Client: What sequences are we starting from?

Consultant: The target is a GAF domain-containing protein from Holdemanella, possibly just one domain of it: MQIIIRYELVINEALHSALMLDTPDEQIDEFIRFFGKHIGCDRIYIFEDNKKEHVTDNTYEWCHHGIESEMDYLQGVDMDIIDWWYKAFGKKENVIIRDVETIKNEHVYTYNTLKIQNVKRLVICPIRYKNEISGFFGVDNPPIDDHLGLTTFLDMIATLVISFLKIRNSQNKFKREAKLSGYSALGQIYTSMHYINVKTNRFHIVKMERKF

The binder is an antibody Fv: VH: EVQLQQSGPELVQPGASVKISCKTSGYTYTRYTIHWVKQSHGKSLEWIGGIKFGSGTASYKQSFKDKATLTVDKSSSTAYMELNSLTSEDSAVYYCATRGTKYWGQGTLVTVSA VL: DILLTQSPAILSVSPGERVSFSCRASQSIDAFLHWFQQRINGSPRLLIEYAANLLSGIPSRFSGSGSGTDFTLTINSVESEDIADYYCQQVEKKLLTFGSGTKLEIK

Here is the predicted structure of the unmutated complex.
């Protein structure tokens, strides 16, 4: 009970901090930065799957001071390299690797990928949308002494990450449609502004006035 | 499917600048990287740098830091590379690539006339 | 910085022959080496990731091997469509470096 109360308070503070920022990308960056610092890990990240192309992309990453970024190099990663992670996710399990050296013989391609990043241990949670795996959320090199609650905490964070990704996708769609039709423009004279309500984690439309 | 469409060939004079474009389509995310690669005639591929589409943050190979400038326009899903102070050594085909280096544009020929 | 040396510069073979392309790194890059094909007037095409991982849609006559500093791309039975330049690329150390290339010709 005490651990769950602490995590809920931290999540509330992270949400408040993130939702004060203007764009979904900034909000997601602040959200994971807050948790990366709280956990004390080397990296915290989000990967989003493209099942049609059978790849996964690192779309957001926070690195602790002095830790090199891997995001630019973890693009179009073949999902076969980590297929056994998706099998675990299908069993509603998280992936916990307490020592990367233990997977060297059984999962050589996963091992090689983690080794080059100087990853010694990691915890990975699936990101689910409508009961399907859409990616994963994870941490590299978390402190050894607190594995008990970490997976539960990361599961709670992963659920909220889905909400931020939905907001991003909706705003990208709206912005794209406004560009295509907003200047046809004169057939639909005004567009409404969307306003994000930071207090309730809901979106509100804020009317935008555009001068021609 | 992710696709890259580059701008057409450029013929430029020494000392001028050129800006070439790379339009992306097929992404559902905004946080991807566009890499730029130079290939001089009859020579190997040379990485110039990369730019994150979401943040606009660019990184460069040391030899190109003073030659190339990478930018993005998120509203049009287009990345740009500007090459300055052109010399004959800058005559090459320039590629953009994404999803790591899995998907490539068709290339843009830049010719610097003598 | 990491240097990738490909040899030979030109391979000339008959159709149906087995051919091997060599790429040597100046320092160990474990298995973080990719192989590309570039046909004349074409863009580079990724064939193999991480030394040996054949991409979907690439003919099974292509294979890769090696780790550390010595890497090999092999075409088991060369076809006329395989006429191209072949490049290795390293991704270790966060700098994308390409090899010098090997041109494949058909006799």
């Amino acid at each position: 009970m005490q651990i769950i109360i602490r995590y809920e308070l931290v999540i509330n503070e992270a949400l408040h901090s993130a939702l004060m920022l203007d764009t979904p990308d900034e909000q997601i960056d602040e959200f994971i930065r807050f948790f990366g610092k709280h956990i004390g890990c080397d990296r915290i990240y989000i990967f989003e799957d493209n099942k049609k192309e059978h790849v996964t992309d690192n779309t957001y990453e926070w690195c602790h001071h002095g830790i090199e970024s891997e995001m630019d190099y973890l693009q179009g990663v073949d999902m076969d390299i980590i297929d056994w992670w998706y099998k675990a996710f299908g069993k509603k399990e998280n992936v916990i690797i307490r020592d990367v050296e233990t997977i060297k013989n059984e999962h050589v391609y996963t091992y090689n990928t983690l080794k080059i990043q100087n990853v010694k241990r990691l915890v990975i949670c699936p990101i689910r949308y409508k009961n399907e795996i859409s990616g994963f959320f994870g941490v590299d090199n978390p402190p050894i002494d607190d594995h008990l609650g970490l997976t539960t905490f990361l599961d709670m964070i992963a659920t909220l990450v889905i909400s931020f990704l939905k907001i991003r996708n909706s705003q990208n769609k709206f912005k794209r449609e406004a560009k295509l039709s907003g200047y046809s423009a004169l057939g639909q004279i005004y567009t409404s502004m969307h306003y994000i309500n930071v207090k309730t984690n809901r979106f509100h439309i804020v009317k935008m006035e555009r001068k021609f | 499917e992710v696709q890259l469409q580059q701008s057409g060939p450029e013929l430029v004079q020494p000392g001028a600048s050129v800006k070439i474009s790379c339009k992306t389509s097929g992404y559902t995310y905004t946080r991807y990287t566009i890499h730029w690669v130079k290939q001089s005639h009859g020579k190997s591929l040379e990485w110039i740098g990369g730019i994150k589409f979401g943040s606009g943050t660019a990184s460069y190979k040391q030899s190109f830091k003073d030659k190339a400038t990478l930018t993005v326009d998120k509203s049009s899903s287009t990345a740009y590379m500007e090459l300055n102070s052109l010399t004959s050594e800058d005559s090459a085909v320039y590629y953009c690539a994404t999803r790591g280096t899995k998907y490539w544009g068709q290339g843009t020929l830049v010719t610097v006339s003598a | 910085d990491i240097l990738l040396t490909q040899s030979p510069a030109i391979l000339s073979v008959s159709p149906g022959e087995r051919v091997s392309f060599s790429c040597r790194a100046s320092q160990s890059i474990d298995a973080f080496l990719h192989w590309f094909q570039q046909r004349i007037n074409g863009s580079p095409r990724l064939l193999i990731e991480y030394a040996a991982n054949l991409l979907s849609g690439i003919p099974s006559r292509f294979s890769g091997s090696g780790s550390g500093t010595d890497f090999t791309l092999t075409i088991n039975s060369v076809e006329s469509e395989d006429i191209a330049d072949y490049y290795c690329q390293q991704v270790e150390k966060k700098l994308l470096t390409f090899g010098s290339g090997t041109k494949l010709e058909i006799k």

Client: Where does it sit?

Consultant: On a largely acidic surface. VH meets target Asp25, Asp29, Glu53, Asp57 and Asp72, while VL reaches target Glu68, Glu70, Asp78 and a helix bearing Asn112 and Ile116. Every structure and outcome here is computed from modelled interfaces, not measured. Numbering runs sequentially along each chain.

Client: I'm deciding whether to order VH R99Y. Arg99, in CDR-H3, forms salt bridges with target Glu53 and Asp57 and also lies against Val55, Gln75 and Gly76. Does the candidate bind better or worse?

Consultant: Worse; predicted binding drops. No reliable pose emerges, but tyrosine cannot form those salt bridges, which is a likely cost. The starting design remains the reference, our best so far.

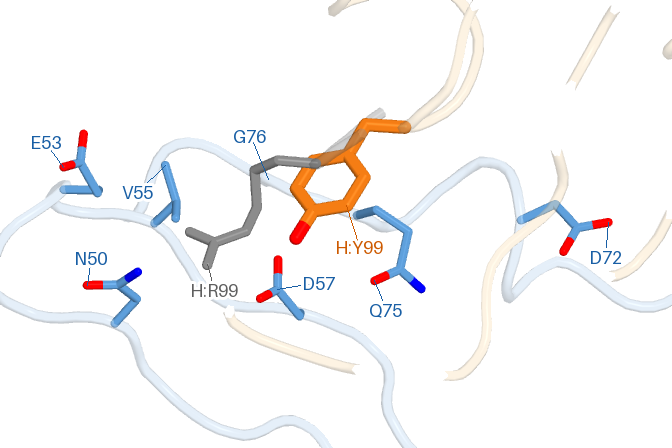
VH R99Y near target Glu53 and Asp57, with the old side chain gray, the new one orange and target residues blue. Here and below, any dashes link polar atoms that lie close in one sampled model; the description keeps to bonds found in a majority of the models.

Client: Take VH R31Q+G54F. Arg31, in CDR-H1, pairs with target Asp29 and rests on Asp25, Thr59 and Tyr60. Gly54, in CDR-H2, has no lasting contact. Does this compromise binding?

Consultant: Yes, it is predicted to, and the pose is uncertain. Lost charge or added bulk could be responsible; this candidate cannot separate them.

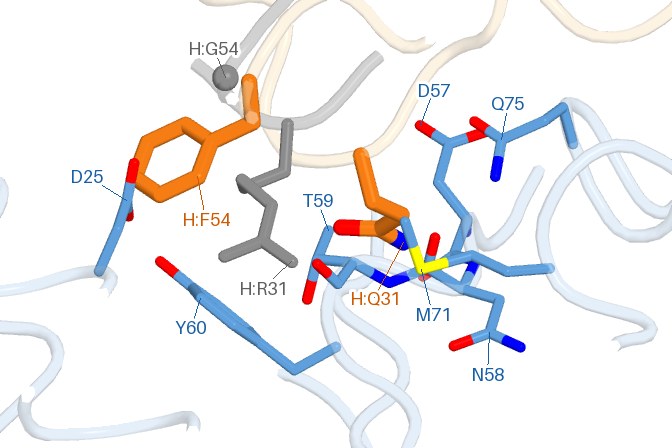
VH R31Q+G54F laid onto the earlier pose, near target Asp25, Thr59, Tyr60 and Met71.

Client: In VL, Ala31 of CDR-L1 grazes target Asn112, and Glu92 of CDR-L3 grazes target Ile116. Is binding preserved, improved or reduced following A31Q+E92Y?

Consultant: Improved, by prediction. VL Gln31 packs against target Tyr109 and Asn112 and hydrogen-bonds to the latter, while VL Tyr92 settles on target Ile116. A longer polar side chain and a ring plausibly fit this helix better, though neither can take the credit alone. Both go into the reference.

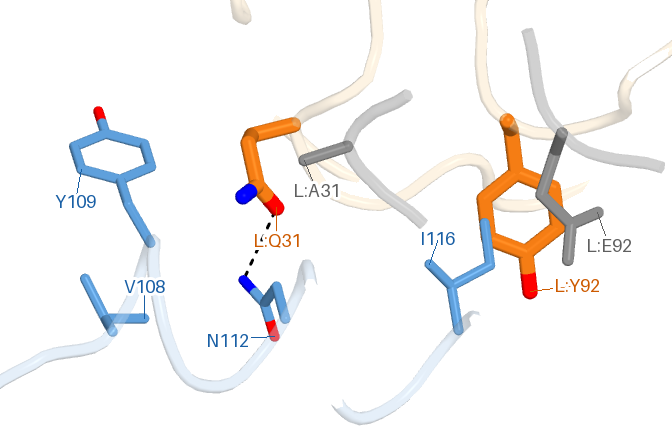
VL A31Q+E92Y beside target Tyr109, Asn112 and Ile116.

Client: VH R31D+R99Y replaces the arginine paired with target Asp29 and the one paired with target Glu53 and Asp57. Is it worse than the new reference?

Consultant: Yes, far worse in the predictions, with no dependable pose. Removing positive charges and adding a negative one probably suits this acidic surface badly.

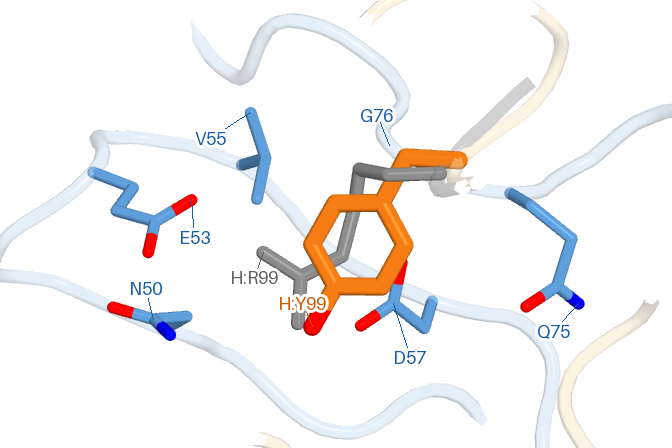
The R99Y change of VH R31D+R99Y laid onto the earlier pose, near target Glu53, Val55 and Asp57.

Client: And VH R31D alone, with Arg31 again starting against target Asp25, Asp29, Thr59 and Tyr60? Is binding impaired?

Consultant: Yes, predicted binding is severely impaired, so this change suffices for a large loss. The placement is unclear, but aspartate would presumably be repelled by the target's nearby aspartates.

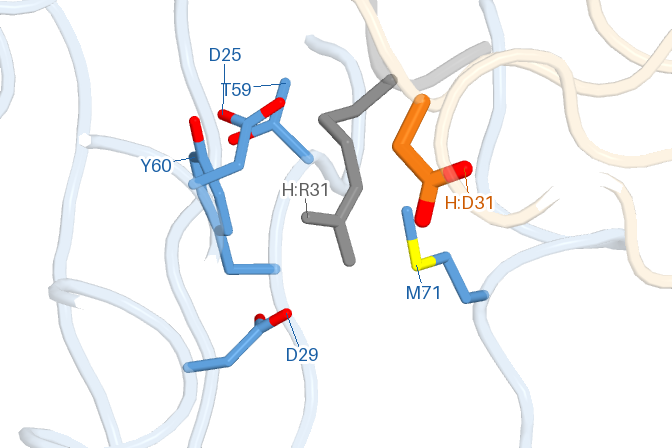
VH R31D laid onto the earlier pose, near target Asp25, Asp29 and Tyr60.

Client: In the reference, VH Tyr29 of CDR-H1 hydrogen-bonds to target Asp57 and leans on it and Thr59. Which way does Y29V shift affinity?

Consultant: Downward; predicted affinity falls steeply, and no convincing pose is found. Valine has neither the hydroxyl nor the reach of tyrosine, and either could matter.

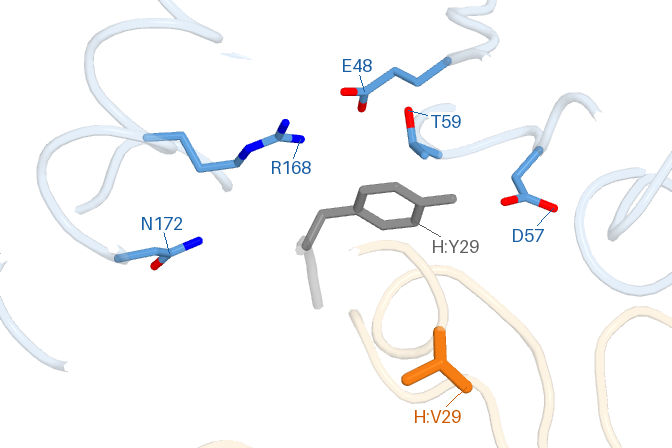
VH Y29V laid onto the earlier pose, near target Asp57, Thr59 and Arg168.

Client: VL Phe32, in CDR-L1, lies on target Asn112, Thr113 and Ile116. If I order F32Y, should I expect better or worse binding?

Consultant: Worse is the prediction. The ring keeps its partners and adds hydrogen bonds to the backbone of target Asn112 and Thr113, but VL Gln31 stops packing on Asn112. The hydroxyl may disturb the local fit, and new hydrogen bonds need not repay the cost of shedding water.

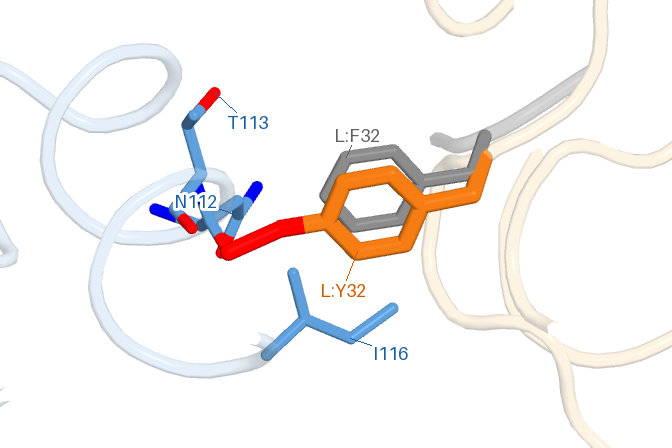
VL F32Y against target Asn112, Thr113 and Ile116.

Client: Does VH R31S compromise binding? It puts a small, neutral residue where arginine meets target Asp25, Asp29, Thr59 and Tyr60.

Consultant: Yes, heavily, according to the model, and the pose is unresolved. Since serine carries no charge, repulsion cannot be the whole story at this position. Arginine's own charge and long reach seem to be needed.

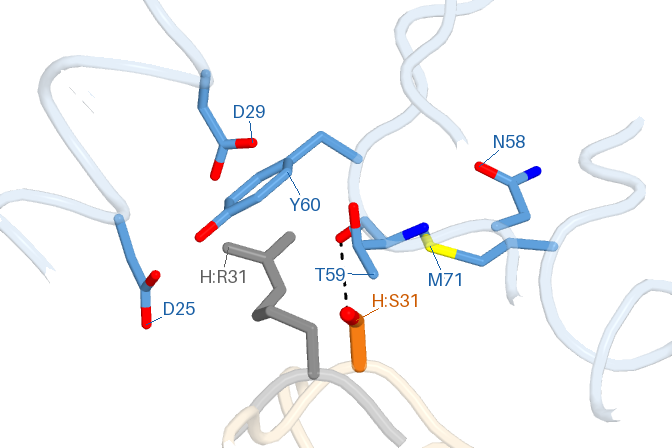
VH R31S near target Asp25, Asp29, Thr59 and Tyr60.

Client: VL Ala52, in CDR-L2, makes no consistent contact with the target. Does A52L preserve, improve or reduce binding?

Consultant: It reduces predicted binding. Leucine does reach target Tyr109, so the contacts leave the loss unexplained.

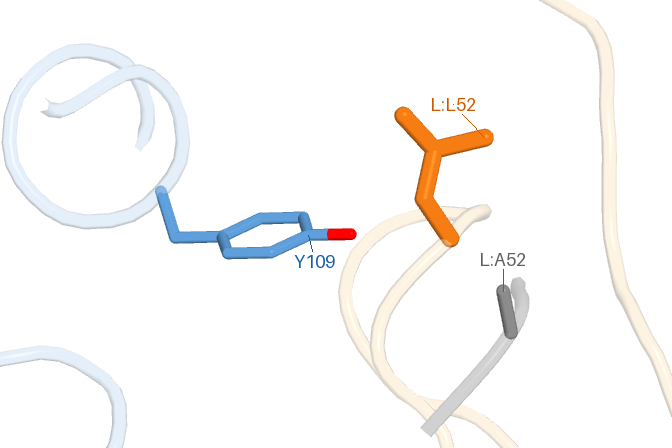
VL A52L beside target Tyr109.

Client: VL Lys94, in CDR-L3, forms salt bridges with target Glu68 and Glu70, bonds to the backbone of Ser69, and both packs and hydrogen-bonds with Tyr73. Is K94N worse than the reference?

Consultant: Yes, it is predicted to be worse. Asparagine holds no stable contact, and VL Leu96 comes away from target Tyr73, although VH Arg31 gains a salt bridge with target Asp25. This acidic loop apparently prefers a long, positive side chain.

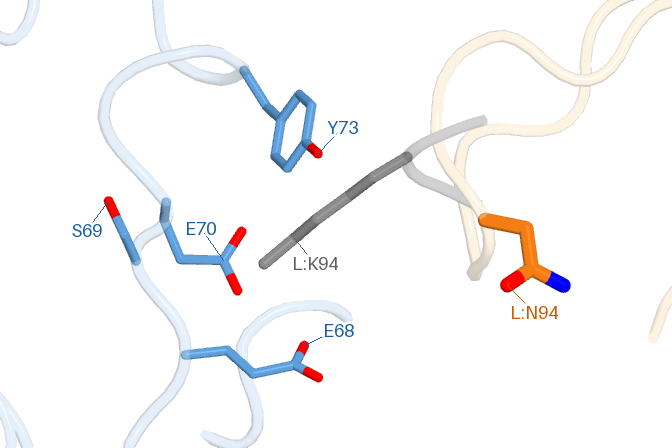
VL K94N near target Glu68, Ser69, Glu70 and Tyr73.

Client: Is binding impaired by VL F32E, which replaces the ring on target Asn112, Thr113 and Ile116?

Consultant: Yes, modelled binding is impaired. Glutamate keeps only target Ile116. VL Gln31 loses its packing on target Tyr109 and its bond to Asn112, and VH Lys52 leaves target Asp72. VL Tyr50 and Asn53 pick up target Ile116 and Tyr109 respectively. Together with F32Y, this suggests that the spot prefers a wholly nonpolar ring.

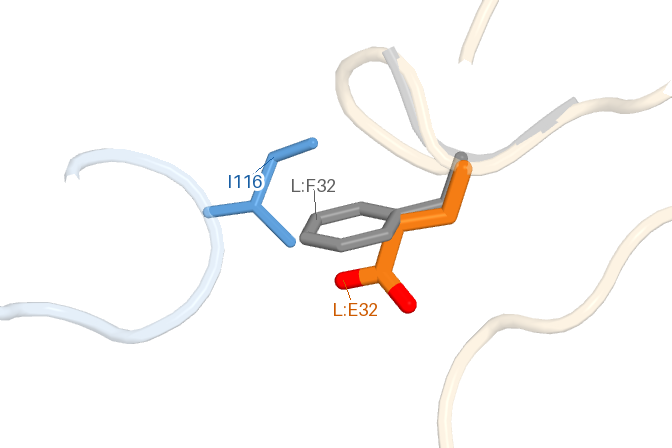
VL F32E beside target Ile116, with the old binder laid onto the new pose.

Client: VH Lys52, in CDR-H2, rests against target Asp72. Predict how K52R shifts affinity.

Consultant: Upward; affinity likely rises. Arginine forms a salt bridge with target Asp72, packs against it and Met71, and hydrogen-bonds to Ser69. The charge is unchanged, so the gain probably comes from the reach and broader bonding surface of the guanidinium group. The reference takes on this change.

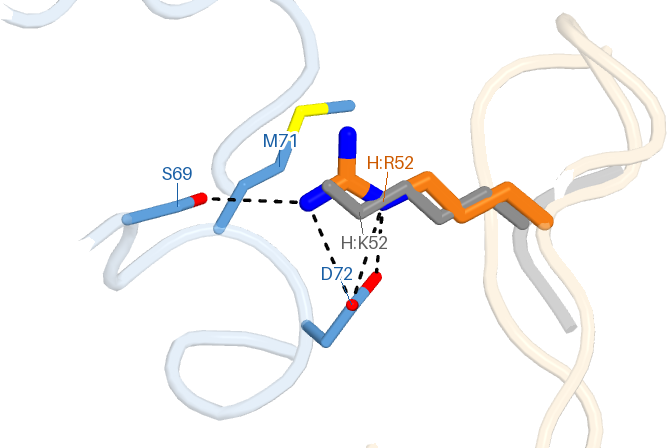
VH K52R beside target Ser69, Met71 and Asp72.

Client: Suppose I order VH Y27R. Tyr27, in CDR-H1, only brushes target Asp57. Better or worse?

Consultant: Much worse; computed binding drops sharply. The arginine finds no steady partner. VH Tyr29 loses its bond to target Asp57, VH Arg31 slips off target Asp25, and VH Arg99 trades packing on target Val55 for Asp57. Tyr27 may support the loop's shape, and positive charge evidently does not help everywhere.

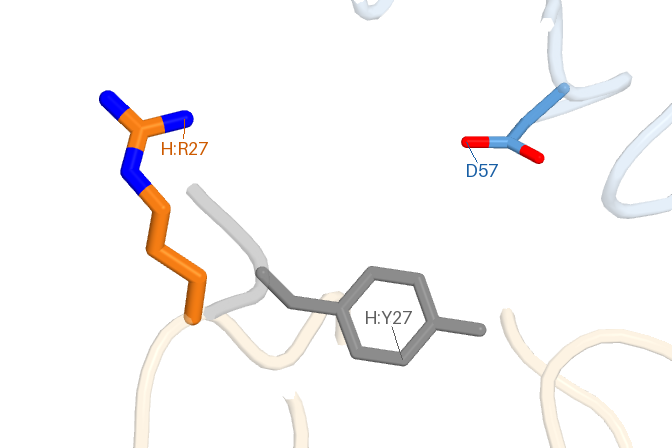
VH Y27R near target Asp57.

Client: VL Glu49 is a framework residue close to target Asp78, which is also negative. Does E49Q compromise binding?

Consultant: No, it is a large predicted improvement. Glutamine hydrogen-bonds to the backbone of target Gly76 and Asp78. In VH, the backbones of Thr33 and Gly100 gain bonds to target Gln75, and that of Thr28 to target Asn172, while Lys102 loses contact with target Gly76. A similar-sized amide probably relieves the repulsion and lets the Fv seat better. This becomes the reference.

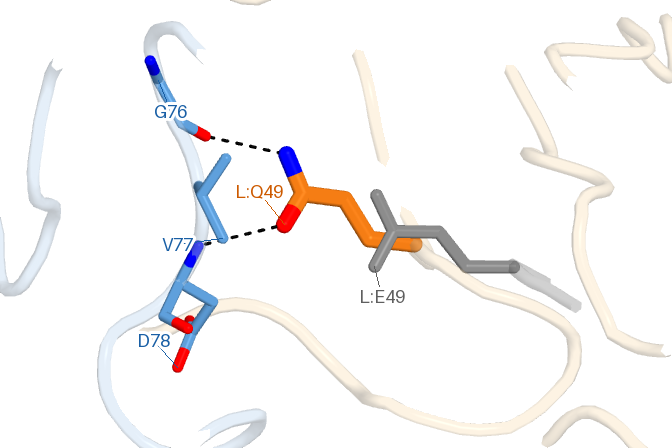
VL E49Q beside target Gly76, Val77 and Asp78.

Client: VH Arg99 now pairs with target Asp57 and packs against Val55 and Gly76. Is binding preserved, improved or reduced with R99N?

Consultant: Reduced, the model predicts. Asparagine hydrogen-bonds to target Asp57 and still touches Gly76, but the salt bridge and the Val55 contact are gone. As with tyrosine, a neutral residue seems a poor substitute here.

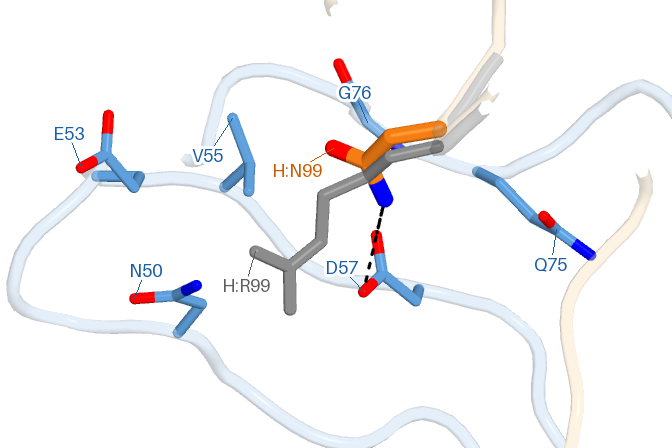
VH R99N near target Val55, Asp57 and Gly76.

Client: Which design comes out best overall?

Consultant: The one carrying VH K52R and VL A31Q+E49Q+E92Y. It is predicted to bind far better than the start, and its interface is modelled with confidence: VH: EVQLQQSGPELVQPGASVKISCKTSGYTYTRYTIHWVKQSHGKSLEWIGGIRFGSGTASYKQSFKDKATLTVDKSSSTAYMELNSLTSEDSAVYYCATRGTKYWGQGTLVTVSA VL: DILLTQSPAILSVSPGERVSFSCRASQSIDQFLHWFQQRINGSPRLLIQYAANLLSGIPSRFSGSGSGTDFTLTINSVESEDIADYYCQQVYKKLLTFGSGTKLEIK

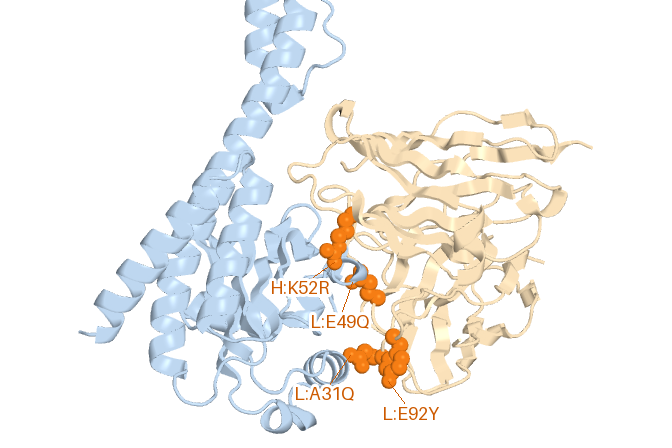
The whole final complex, target pale blue and binder pale orange, with side chains that differ from the start as orange spheres.

Client: So what does this target want from a binder?

Consultant: The predictions favor long, positive side chains aimed at specific carboxylates: VH Arg31 at target Asp29, VH Arg52 at target Asp72, VH Arg99 at target Asp57, and VL Lys94 at target Glu68 and Glu70. Near target Asp78, they favor a neutral amide at VL 49. Along the target helix from Tyr109 to Ile116, they favor VL Phe32 with the Gln31 and Tyr92 pair. They also favor keeping VH Tyr27 and Tyr29, even though Tyr27 hardly touches the target.

They weigh against acids facing acids, neutral replacements for the paired positive residues, polar additions at VL 32 and leucine at VL 52. An extra contact or positive charge is not enough in itself, particularly when neighboring residues lose their hold.